Design review of a minibinder against a winged helix-turn-helix regulator

A cysteine, set beside an arginine on one of the target's helices, was the most distinctive residue of this site, which also held aromatic side chains, leucines and several charged groups. The target was a winged helix-turn-helix transcriptional regulator from Bacteroidota, possibly one domain of the full protein, and the binder was a helical minibinder of 94 residues. Every structure and binding outcome described here was computed, and none was measured.

Target sequence: MNPPLFDLTYCPIVPALEVIGGKWKPLVVYHIYLGAQRFGSLLRCIPTISKTMLTQQLRELERDGLLHREVFAEVPSRVEYTLTQTGLSLLPVLKAIGAWGRQLKEQQAVPELVA

Starting binder sequence: SLSEEERGKYKEALIKAIENPDKVENPKLLPEALIVYARDLDEDEEINEALKKVGLSVSELRSIFVAATMYYDKPEEVGKAIVEKLKKVIKAKQ

Modelled complex:
């Protein structure tokens, strides 16, 4: 007896959206990838995010295994964020979403005539 | 691993894009160049001097690269988008 290939009540996109949903997590992930590895650097790169929101985004991304938080033993201590392998594997997914979003915006900018 | 000569070519590409975006001949190098220098941007004296000349911050440079990387797939498209955005932002600061 083989299980069904598709379960109509299961959508694998739902757990993905629960992890990456909202506008902030993709921005945070990409900035960490491109070298903004400290809290202050992220705030400067994403000036529209509040400190409280960034704290929450970083905590959730770490909890979900997308980034690693490292504390370096110096005075004062230094905290850096890096992407885990799971976090790195997210980048092509975010690129695909971005490509689709760009295509949507271009379609909205050009009126489409129905033949 | 990259040799010192290879790293130097990426730094030159970043500096040229910052100082003279109109003269960039190989924009597809720019996404990789930022990755190579990602952790050093805040502290590299030559890159920061180039940024000061045009009134651009490290944060602004990084955000331009992120936006282009998020919207385009191929390195050539990403690099061209970076160049066009640099032209606009730097012109707006003059």
């Amino acid at each position: 007896m083989n299980p069904p290939l598709f379960d109509l009540t299961y959508c694998p996109i739902v757990p993905a959206l629960e992890v990456i949903g909202g506008k902030w997590k993709p921005l945070v992930v990409y900035h960490i990838y491109l070298g903004a590895q400290r809290f202050g650097s992220l705030l400067r790169c994403i000036p529209t995010i509040s400190k409280t929101m960034l704290t929450q985004q970083l905590r959730e991304l770490e909890r979900d295994g997308l980034l690693h938080r490292e504390v370096f033993a110096e005075v004062p201590s230094r905290v850096e964020y890096t992407l885990t392998q799971t976090g790195l594997s997210l980048l092509p997914v975010l690129k695909a979403i971005g490509a689709w979003g760009r295509q949507l915006k271009e379609q909205q900018a050009v009126p489409e005539l129905v033949a | 691993s990259l040799s010192e000569e290879e790293r130097g070519k990426y730094k030159e590409a970043l500096i040229k894009a910052i100082e003279n975006p109109d003269k960039v001949e190989n924009p597809k190098l720019l996404p990789e160049a930022l990755i190579v220098y990602a952790r050093d941007l805040d502290e590299d004296e030559e890159i920061n001097e180039a940024l000061k000349k045009v009134g651009l911050s490290v944060s602004e440079l990084r955000s331009i690269f992120v936006a282009a990387t998020m919207y385009y797939d191929k390195p050539e498209e990403v690099g061209k988008a970076i160049v066009e955005k640099l032209k606009k932002v730097i012109k707006a600061k003059q």

The starting binder met the target mainly through its second and fourth helices. Each variant was built on the working design, the best found up to that point, and compared with it. Substitutions always refer to the binder.

The first variant changed arginine 62 to glutamine. This fourth-helix arginine hydrogen bonded to the backbone of the target's Leu34 and Gly35 and lay against those residues, Ala36 and Cys45. The substitution was predicted to destabilize the complex and was dropped. No reliable binding arrangement emerged. Glutamine is shorter and neutral, and probably could not match arginine's reach toward the target backbone.

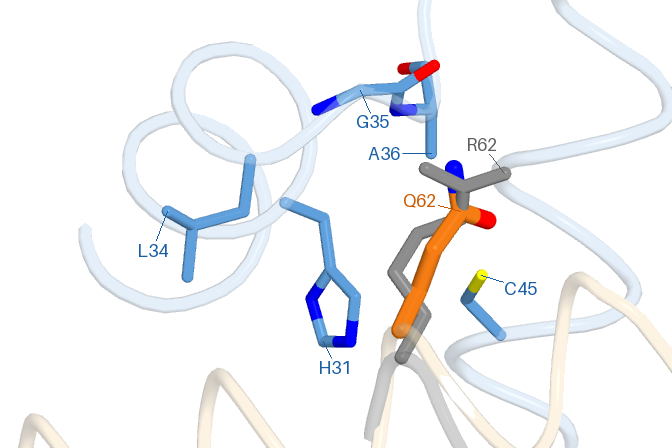
Arginine 62 to glutamine, with the old side chain in gray, the new one in orange, and the target's His31, Leu34, Gly35, Ala36 and Cys45 in blue. Dashes in these pictures mark polar contacts in a single prediction; only those that persist from model to model count as bonds in the text.

Alanine 38 to leucine altered a second-helix residue that only grazed the target's Leu34 and Gly35. By the model, this variant was less likely to bind, and alanine stayed. Its placement on the target was uncertain, but there may have been too little room for a larger side chain.

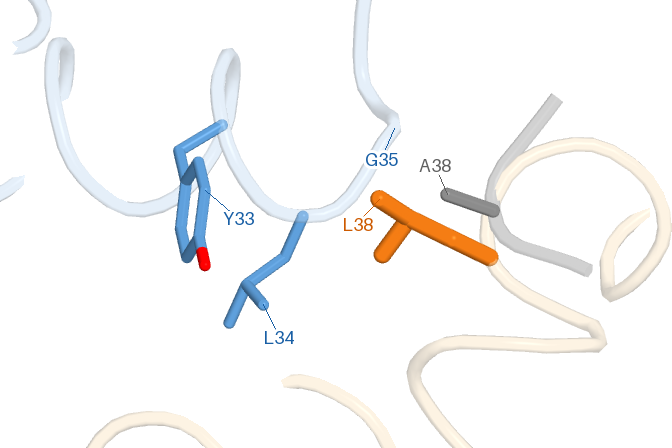
Alanine 38 to leucine, near the target's Tyr33, Leu34 and Gly35.

Leucine 34 to isoleucine was paired with phenylalanine 65 to glutamate. The binder's Leu34 rested on the target's Leu34, which Phe65 also brushed. Together the substitutions were predicted to destabilize the complex and were discarded. The model found no dependable fit. A negative charge beside the target's leucine could have been costly, though the branching of isoleucine might also have mattered.

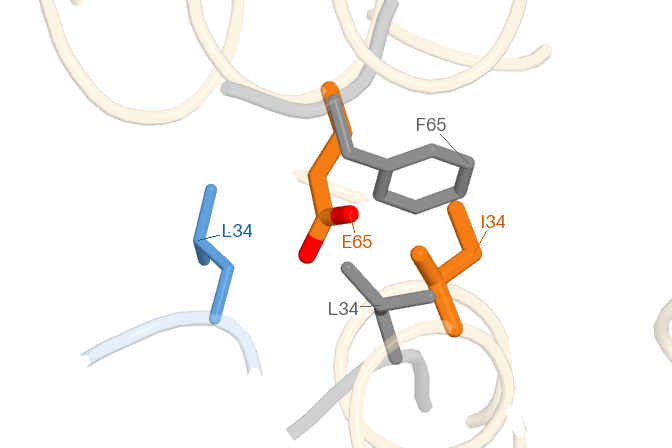
Phenylalanine 65 to glutamate and leucine 34 to isoleucine, around the target's Leu34.

Next came methionine 70 to phenylalanine with aspartate 73 to asparagine. Met70 lay against the target's Leu27 and Tyr30, while Asp73, in the following loop, made slight contact with the target's Lys95. The model judged binding less likely, so neither was kept. With the docking unresolved, either a rigid ring replacing flexible methionine or the loss of a negative charge near the lysine was a plausible cause.

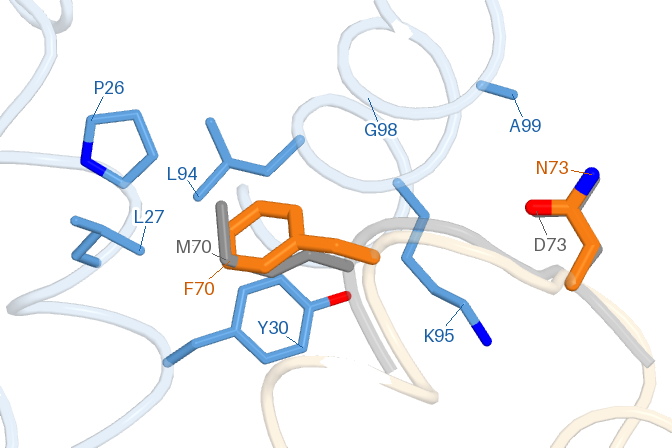
Methionine 70 to phenylalanine and aspartate 73 to asparagine, with target residues including Leu27, Tyr30 and Lys95.

Another variant combined alanine 38 to glutamate with arginine 62 to methionine, replacing two residues next to the target's Leu34 and Gly35. It was predicted to destabilize the complex, and the working design stood. No convincing arrangement was found. Methionine offers length but cannot donate arginine's side-chain hydrogen bonds, and glutamate may have crowded position 38.

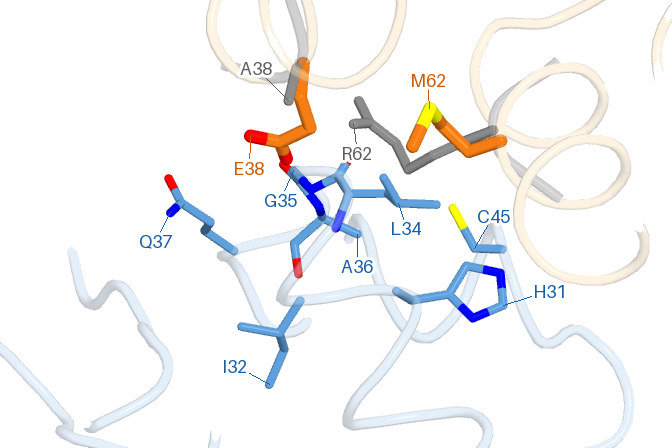
Arginine 62 to methionine and alanine 38 to glutamate, laid onto the earlier design's pose beside target residues including Leu34, Gly35, Ala36 and Cys45.

The same positions were then changed by alanine 38 to glycine and arginine 62 to histidine, again removing the arginine's bonds to the target backbone. This pair was less likely to bind, by the model, and was set aside. Its position on the target was unclear. Histidine's shorter reach was the likelier cause, since replacing Arg62 alone had already been unfavorable.

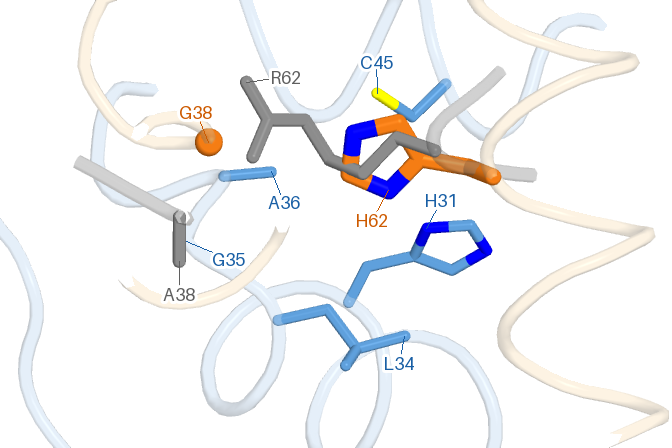
Arginine 62 to histidine and alanine 38 to glycine, near the target's His31, Leu34, Gly35, Ala36 and Cys45.

Arginine 62 to glutamate, serine 63 to arginine and methionine 70 to alanine were made together. Between Arg62's grip on the target backbone and Met70's contact with the target's Leu27 and Tyr30, Ser63 hydrogen bonded to the target's His31 and the backbone of Cys45. The combination was predicted to destabilize the complex and was not kept. The model could not place it with confidence. It reversed a charge, enlarged a small polar residue and removed hydrophobic bulk, any of which could have been responsible.

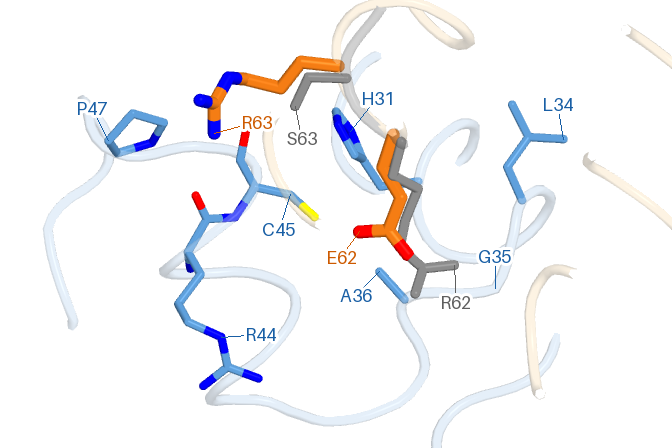
Arginine 62 to glutamate and serine 63 to arginine, laid onto the earlier design's pose near target residues including His31, Leu34, Gly35 and Cys45.

Isoleucine 35 to leucine came with tyrosine 37 to serine. In the second helix, Ile35 leaned on the target's Tyr33, and Tyr37 had no lasting contact with the target. Predicted stability was essentially unchanged, and the working design was retained. Leu35 touched the target's Tyr33 and also its Leu34, while Ser37 remained out of contact. One hydrophobic side chain apparently stood in for another of the same size.

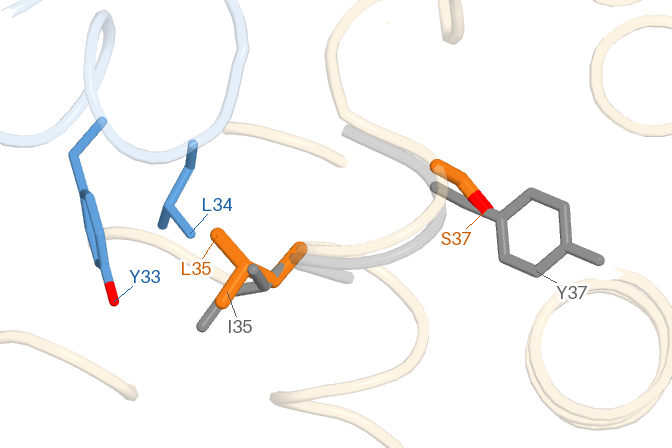
Isoleucine 35 to leucine and tyrosine 37 to serine, with the target's Tyr33 and Leu34.

Isoleucine 35 to valine was then tried with tyrosine 72 to lysine. Ile35 again supplied the contact with the target's Tyr33. Tyr72, in the loop after the fourth helix, lay against the target's Arg102 and hydrogen bonded through its backbone to Lys95. Binding became less likely, by the model, and both were dropped. No trustworthy complex formed. Lysine may have been repelled by those positive target residues, although the shorter valine could also have contributed.

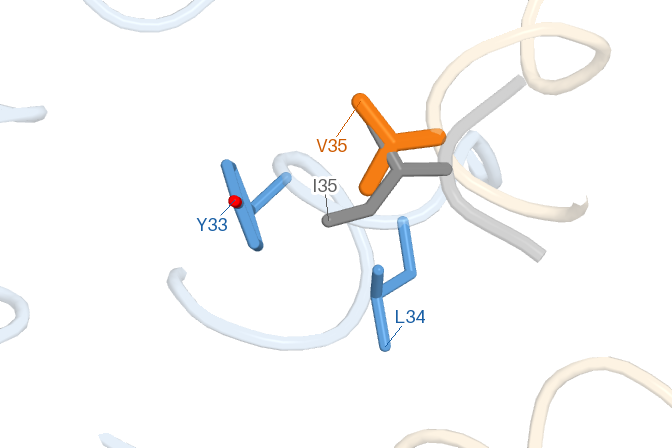
Isoleucine 35 to valine, beside the target's Tyr33 and Leu34.

A further variant carried isoleucine 35 to methionine, aspartate 42 to asparagine and methionine 70 to phenylalanine. Ile35 touched the target's Tyr33, the loop residue Asp42 skimmed its Ser41, and Met70 met its Leu27 and Tyr30. The prediction was a destabilized complex, so the working design remained. The binding arrangement was again uncertain. Phe70 had now appeared in two unfavorable variants, which suggested a poor fit without isolating it.

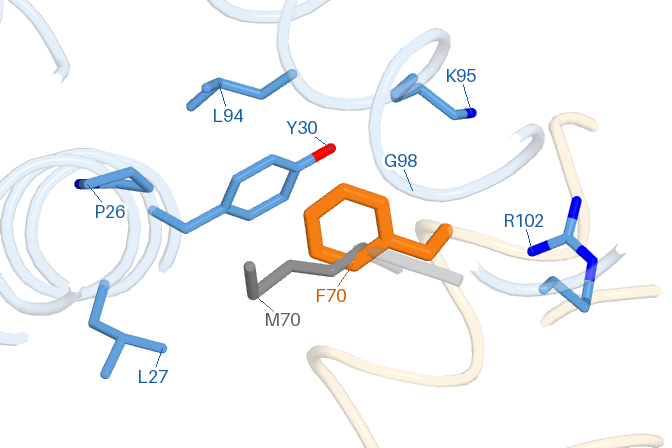
Methionine 70 to phenylalanine, among target residues including Leu27, Tyr30, Gly98 and Arg102.

Threonine 69 to histidine and tyrosine 71 to alanine changed the end of the fourth helix. Thr69 rested on the target's Tyr30, while Tyr71 lay against the target's Arg102 and hydrogen bonded to it through the backbone. The pair was predicted to stabilize the complex and entered the working design. His69 contacted the target's Tyr30 and Leu34, and its backbone bonded to Lys95. Ala71 kept the bond to Arg102, and the binder's Met70 gained a backbone-to-backbone hydrogen bond with the target's Ala99. The histidine ring may have covered more surface while the smaller alanine let the helix settle closer, but their effects were not separated.

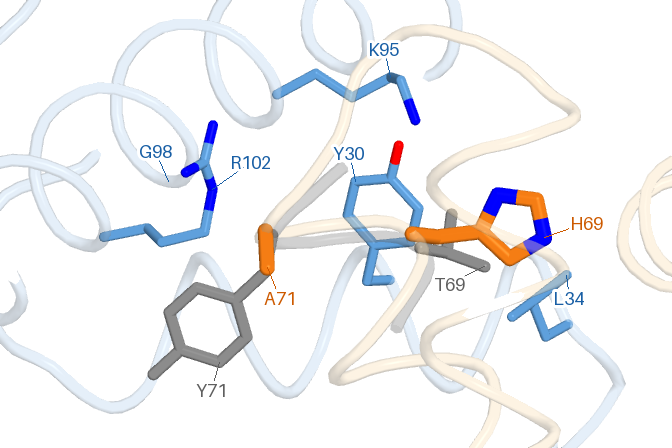
Threonine 69 to histidine and tyrosine 71 to alanine, with the target's Tyr30, Leu34, Lys95, Gly98 and Arg102.

The next variant combined arginine 39 to lysine, serine 63 to asparagine and valine 78 to glutamine. Arg39 hydrogen bonded to the target's Gln37 and formed a salt bridge with its Glu80. Ser63 bonded to the target's His31 and Cys45, and Val78, in the fifth helix, grazed its Lys95. By the model this variant was more likely to bind, and all three were carried forward.

Asn63 preserved serine's hydrogen bonds, Gln78 stayed marginal, and Lys39 only brushed the target's Gly35 and Gln37. Elsewhere, the binder's Asp42 gained a hydrogen bond to the target's Ser41 and a salt bridge to Arg44, and the binder's Glu43 paired with the target's Arg38. The binder's Leu34, Ile35 and Ala38 lost their close contacts with the target's Tyr33 and Leu34. A shift that traded second-helix packing for charge pairing may explain the gain, though no single substitution could be credited.

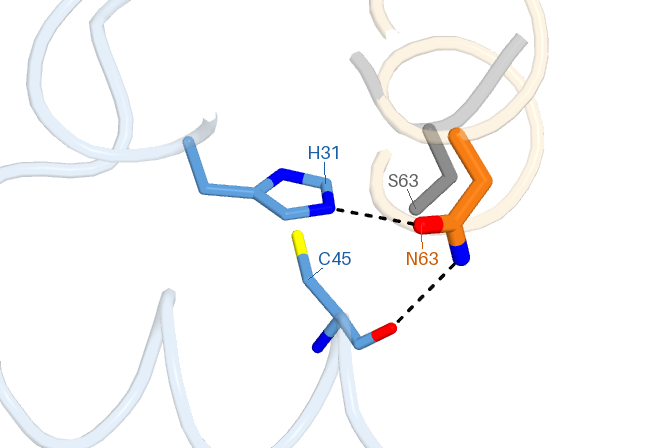
Serine 63 to asparagine, with the target's His31 and Cys45.

Serine 59 to alanine was made alone, at a fourth-helix position lying against the target's Arg44 and Cys45. It was predicted to stabilize the complex and joined the working design. Ala59 touched the same residues, so the contacts alone did not explain the gain. Serine's hydroxyl had shown no hydrogen bond to the target, and alanine probably suited the nonpolar parts of these side chains better while also favoring the helix.

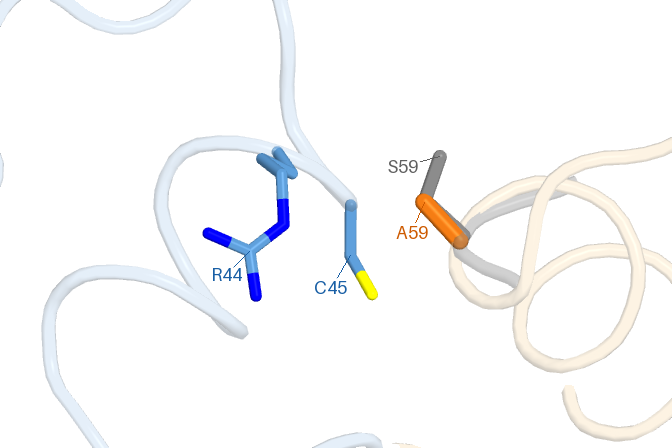
Serine 59 to alanine, against the target's Arg44 and Cys45.

Alanine 38 to glycine returned, now with phenylalanine 65 to histidine. Ala38 made only faint contact with the target's Leu34 and Gly35, and Phe65 by then lay against that leucine. The model rated this variant more likely to bind, and it became the working design. Both new residues kept the old contacts, and the binder's His69 gained a backbone hydrogen bond to the target's Tyr30. Slightly smaller residues may have allowed closer seating. The result also fitted the idea that losing Arg62 had been the trouble in the earlier glycine variant.

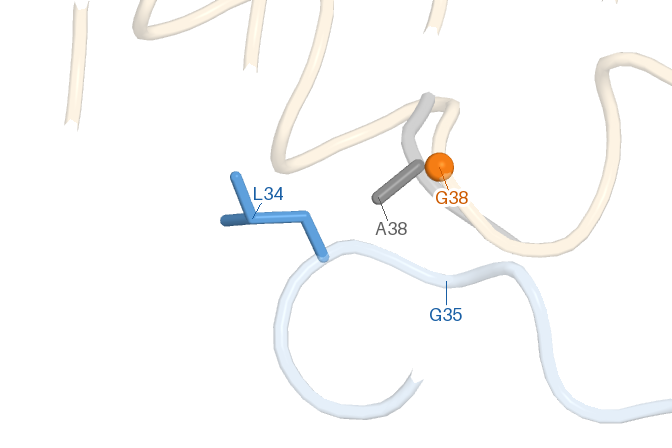
Alanine 38 to glycine, near the target's Leu34 and Gly35.

Glutamate 43 to aspartate was paired with tyrosine 72 to histidine. Glu43 formed the salt bridge with the target's Arg38, and Tyr72 contacted the target's Arg102 and Lys95. The variant was about as likely to bind, by the model, and was not adopted. Asp43 kept the salt bridge, and His72 kept the backbone bond to Lys95 but no longer lay against Arg102. The binder's His69 picked up contact with the target's Tyr33 and lost its backbone bond to Tyr30. These small changes may have balanced out.

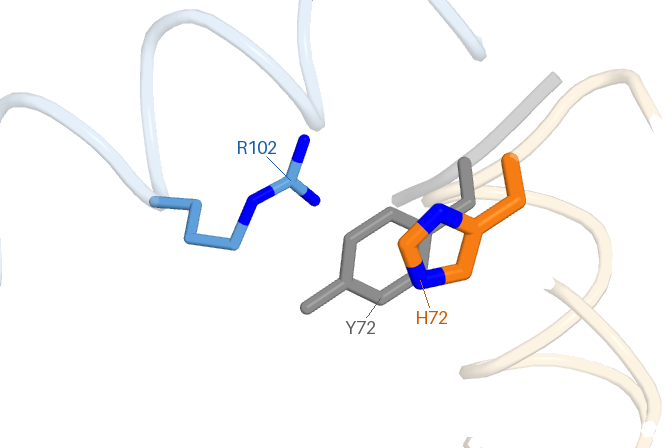
Tyrosine 72 to histidine, with the target's Arg102.

Leucine 34 to glutamate, arginine 62 to glycine and tyrosine 72 to phenylalanine were tested together. The binder's Leu34 no longer had a persistent target contact, Arg62 now lay against the target's Ala36 and Cys45, and Tyr72 still met its Lys95 and Arg102. This variant was predicted to destabilize the complex severely and was discarded. No credible arrangement was found. Glycine removed all of arginine's side-chain packing and may have loosened the helix, although the new glutamate could also have disturbed the binder's fold.

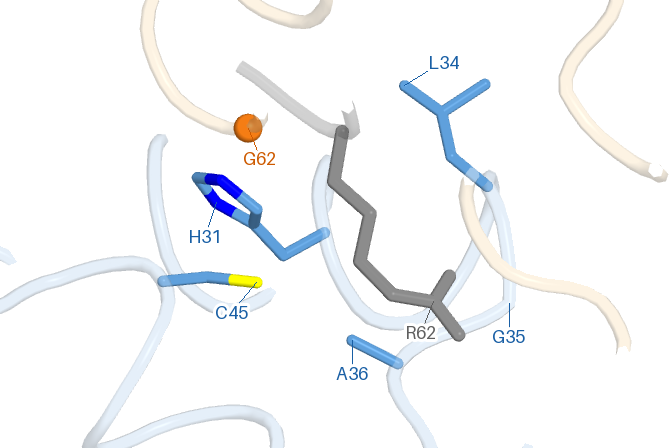
Arginine 62 to glycine, near the target's His31, Leu34, Gly35, Ala36 and Cys45.

Glutamate 43 to aspartate was also combined with lysine 74 to glycine. Both sat in loops, Glu43 paired with the target's Arg38 and Lys74 without a regular target partner. Predicted stability was about the same, and the working design stood. Asp43 again held the salt bridge, Gly74 stayed out of contact, and the binder's His69 lost its backbone bond to the target's Tyr30. Charge seemed to matter more than length at position 43.

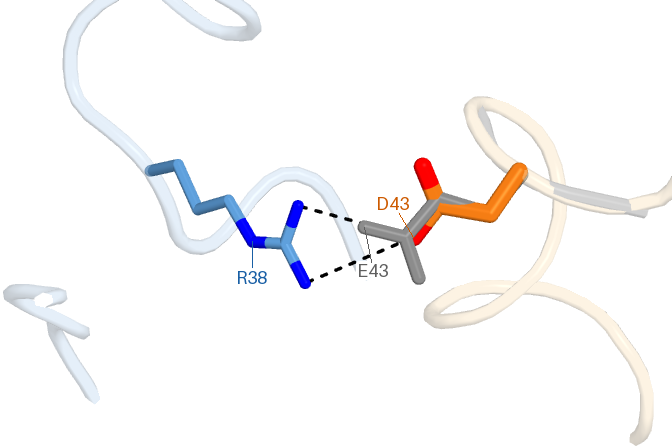
Glutamate 43 to aspartate, with the target's Arg38.

The best design overall was the one completed by alanine 38 to glycine and phenylalanine 65 to histidine. It also carried Lys39, Ala59, Asn63, His69, Ala71 and Gln78. By the model it was far more likely to bind than the starting design, and its interface was predicted with confidence.

Final binder sequence: SLSEEERGKYKEALIKAIENPDKVENPKLLPEALIVYGKDLDEDEEINEALKKVGLSVAELRNIHVAAHMAYDKPEEQGKAIVEKLKKVIKAKQ

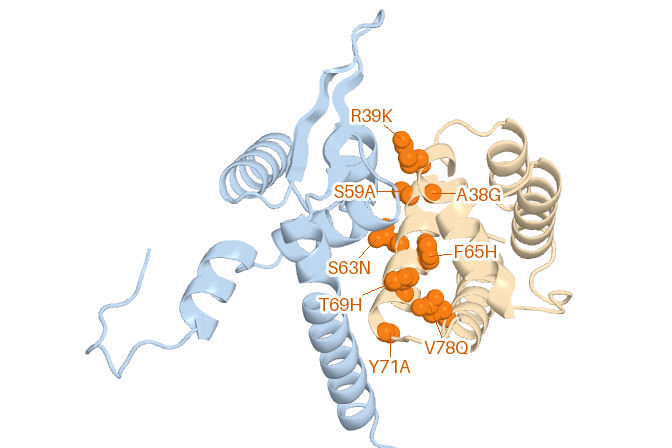
The whole final complex, with the target in pale blue, the binder in pale orange and the side chains that differ from the start as orange spheres.

The predictions favored a binder whose fourth helix carried the interface. Against the target's Arg44 and Cys45, they preferred a small nonpolar alanine at position 59. Arg62 lay along the target's Ala36 and Cys45, and every variant replacing it fared worse. Position 63 suited a compact polar residue, serine or asparagine, bonding to the target's His31 and the Cys45 backbone. The patch around the target's Tyr30 and Leu34 was covered by the binder's His65, Val66, His69 and Met70, a mix of modest rings and aliphatic side chains. Beyond these, alanine sufficed at 71, and tyrosine or histidine served at 72, near the target's Arg102.

Around that core, the predictions favored complementary charges. In the final model the binder's Lys39 paired with the target's Glu80, Asp42 with the target's Arg44, Glu43 with its Arg38, and Asp73 with its Lys95. The clearest things to avoid were replacing Arg62 and adding bulk at position 38. More tentatively, since these were tested only in combinations, the predictions disfavored arginine at 63, glutamate at 65, phenylalanine or alanine at 70, lysine at 72, and neutralizing the aspartates at 42 and 73.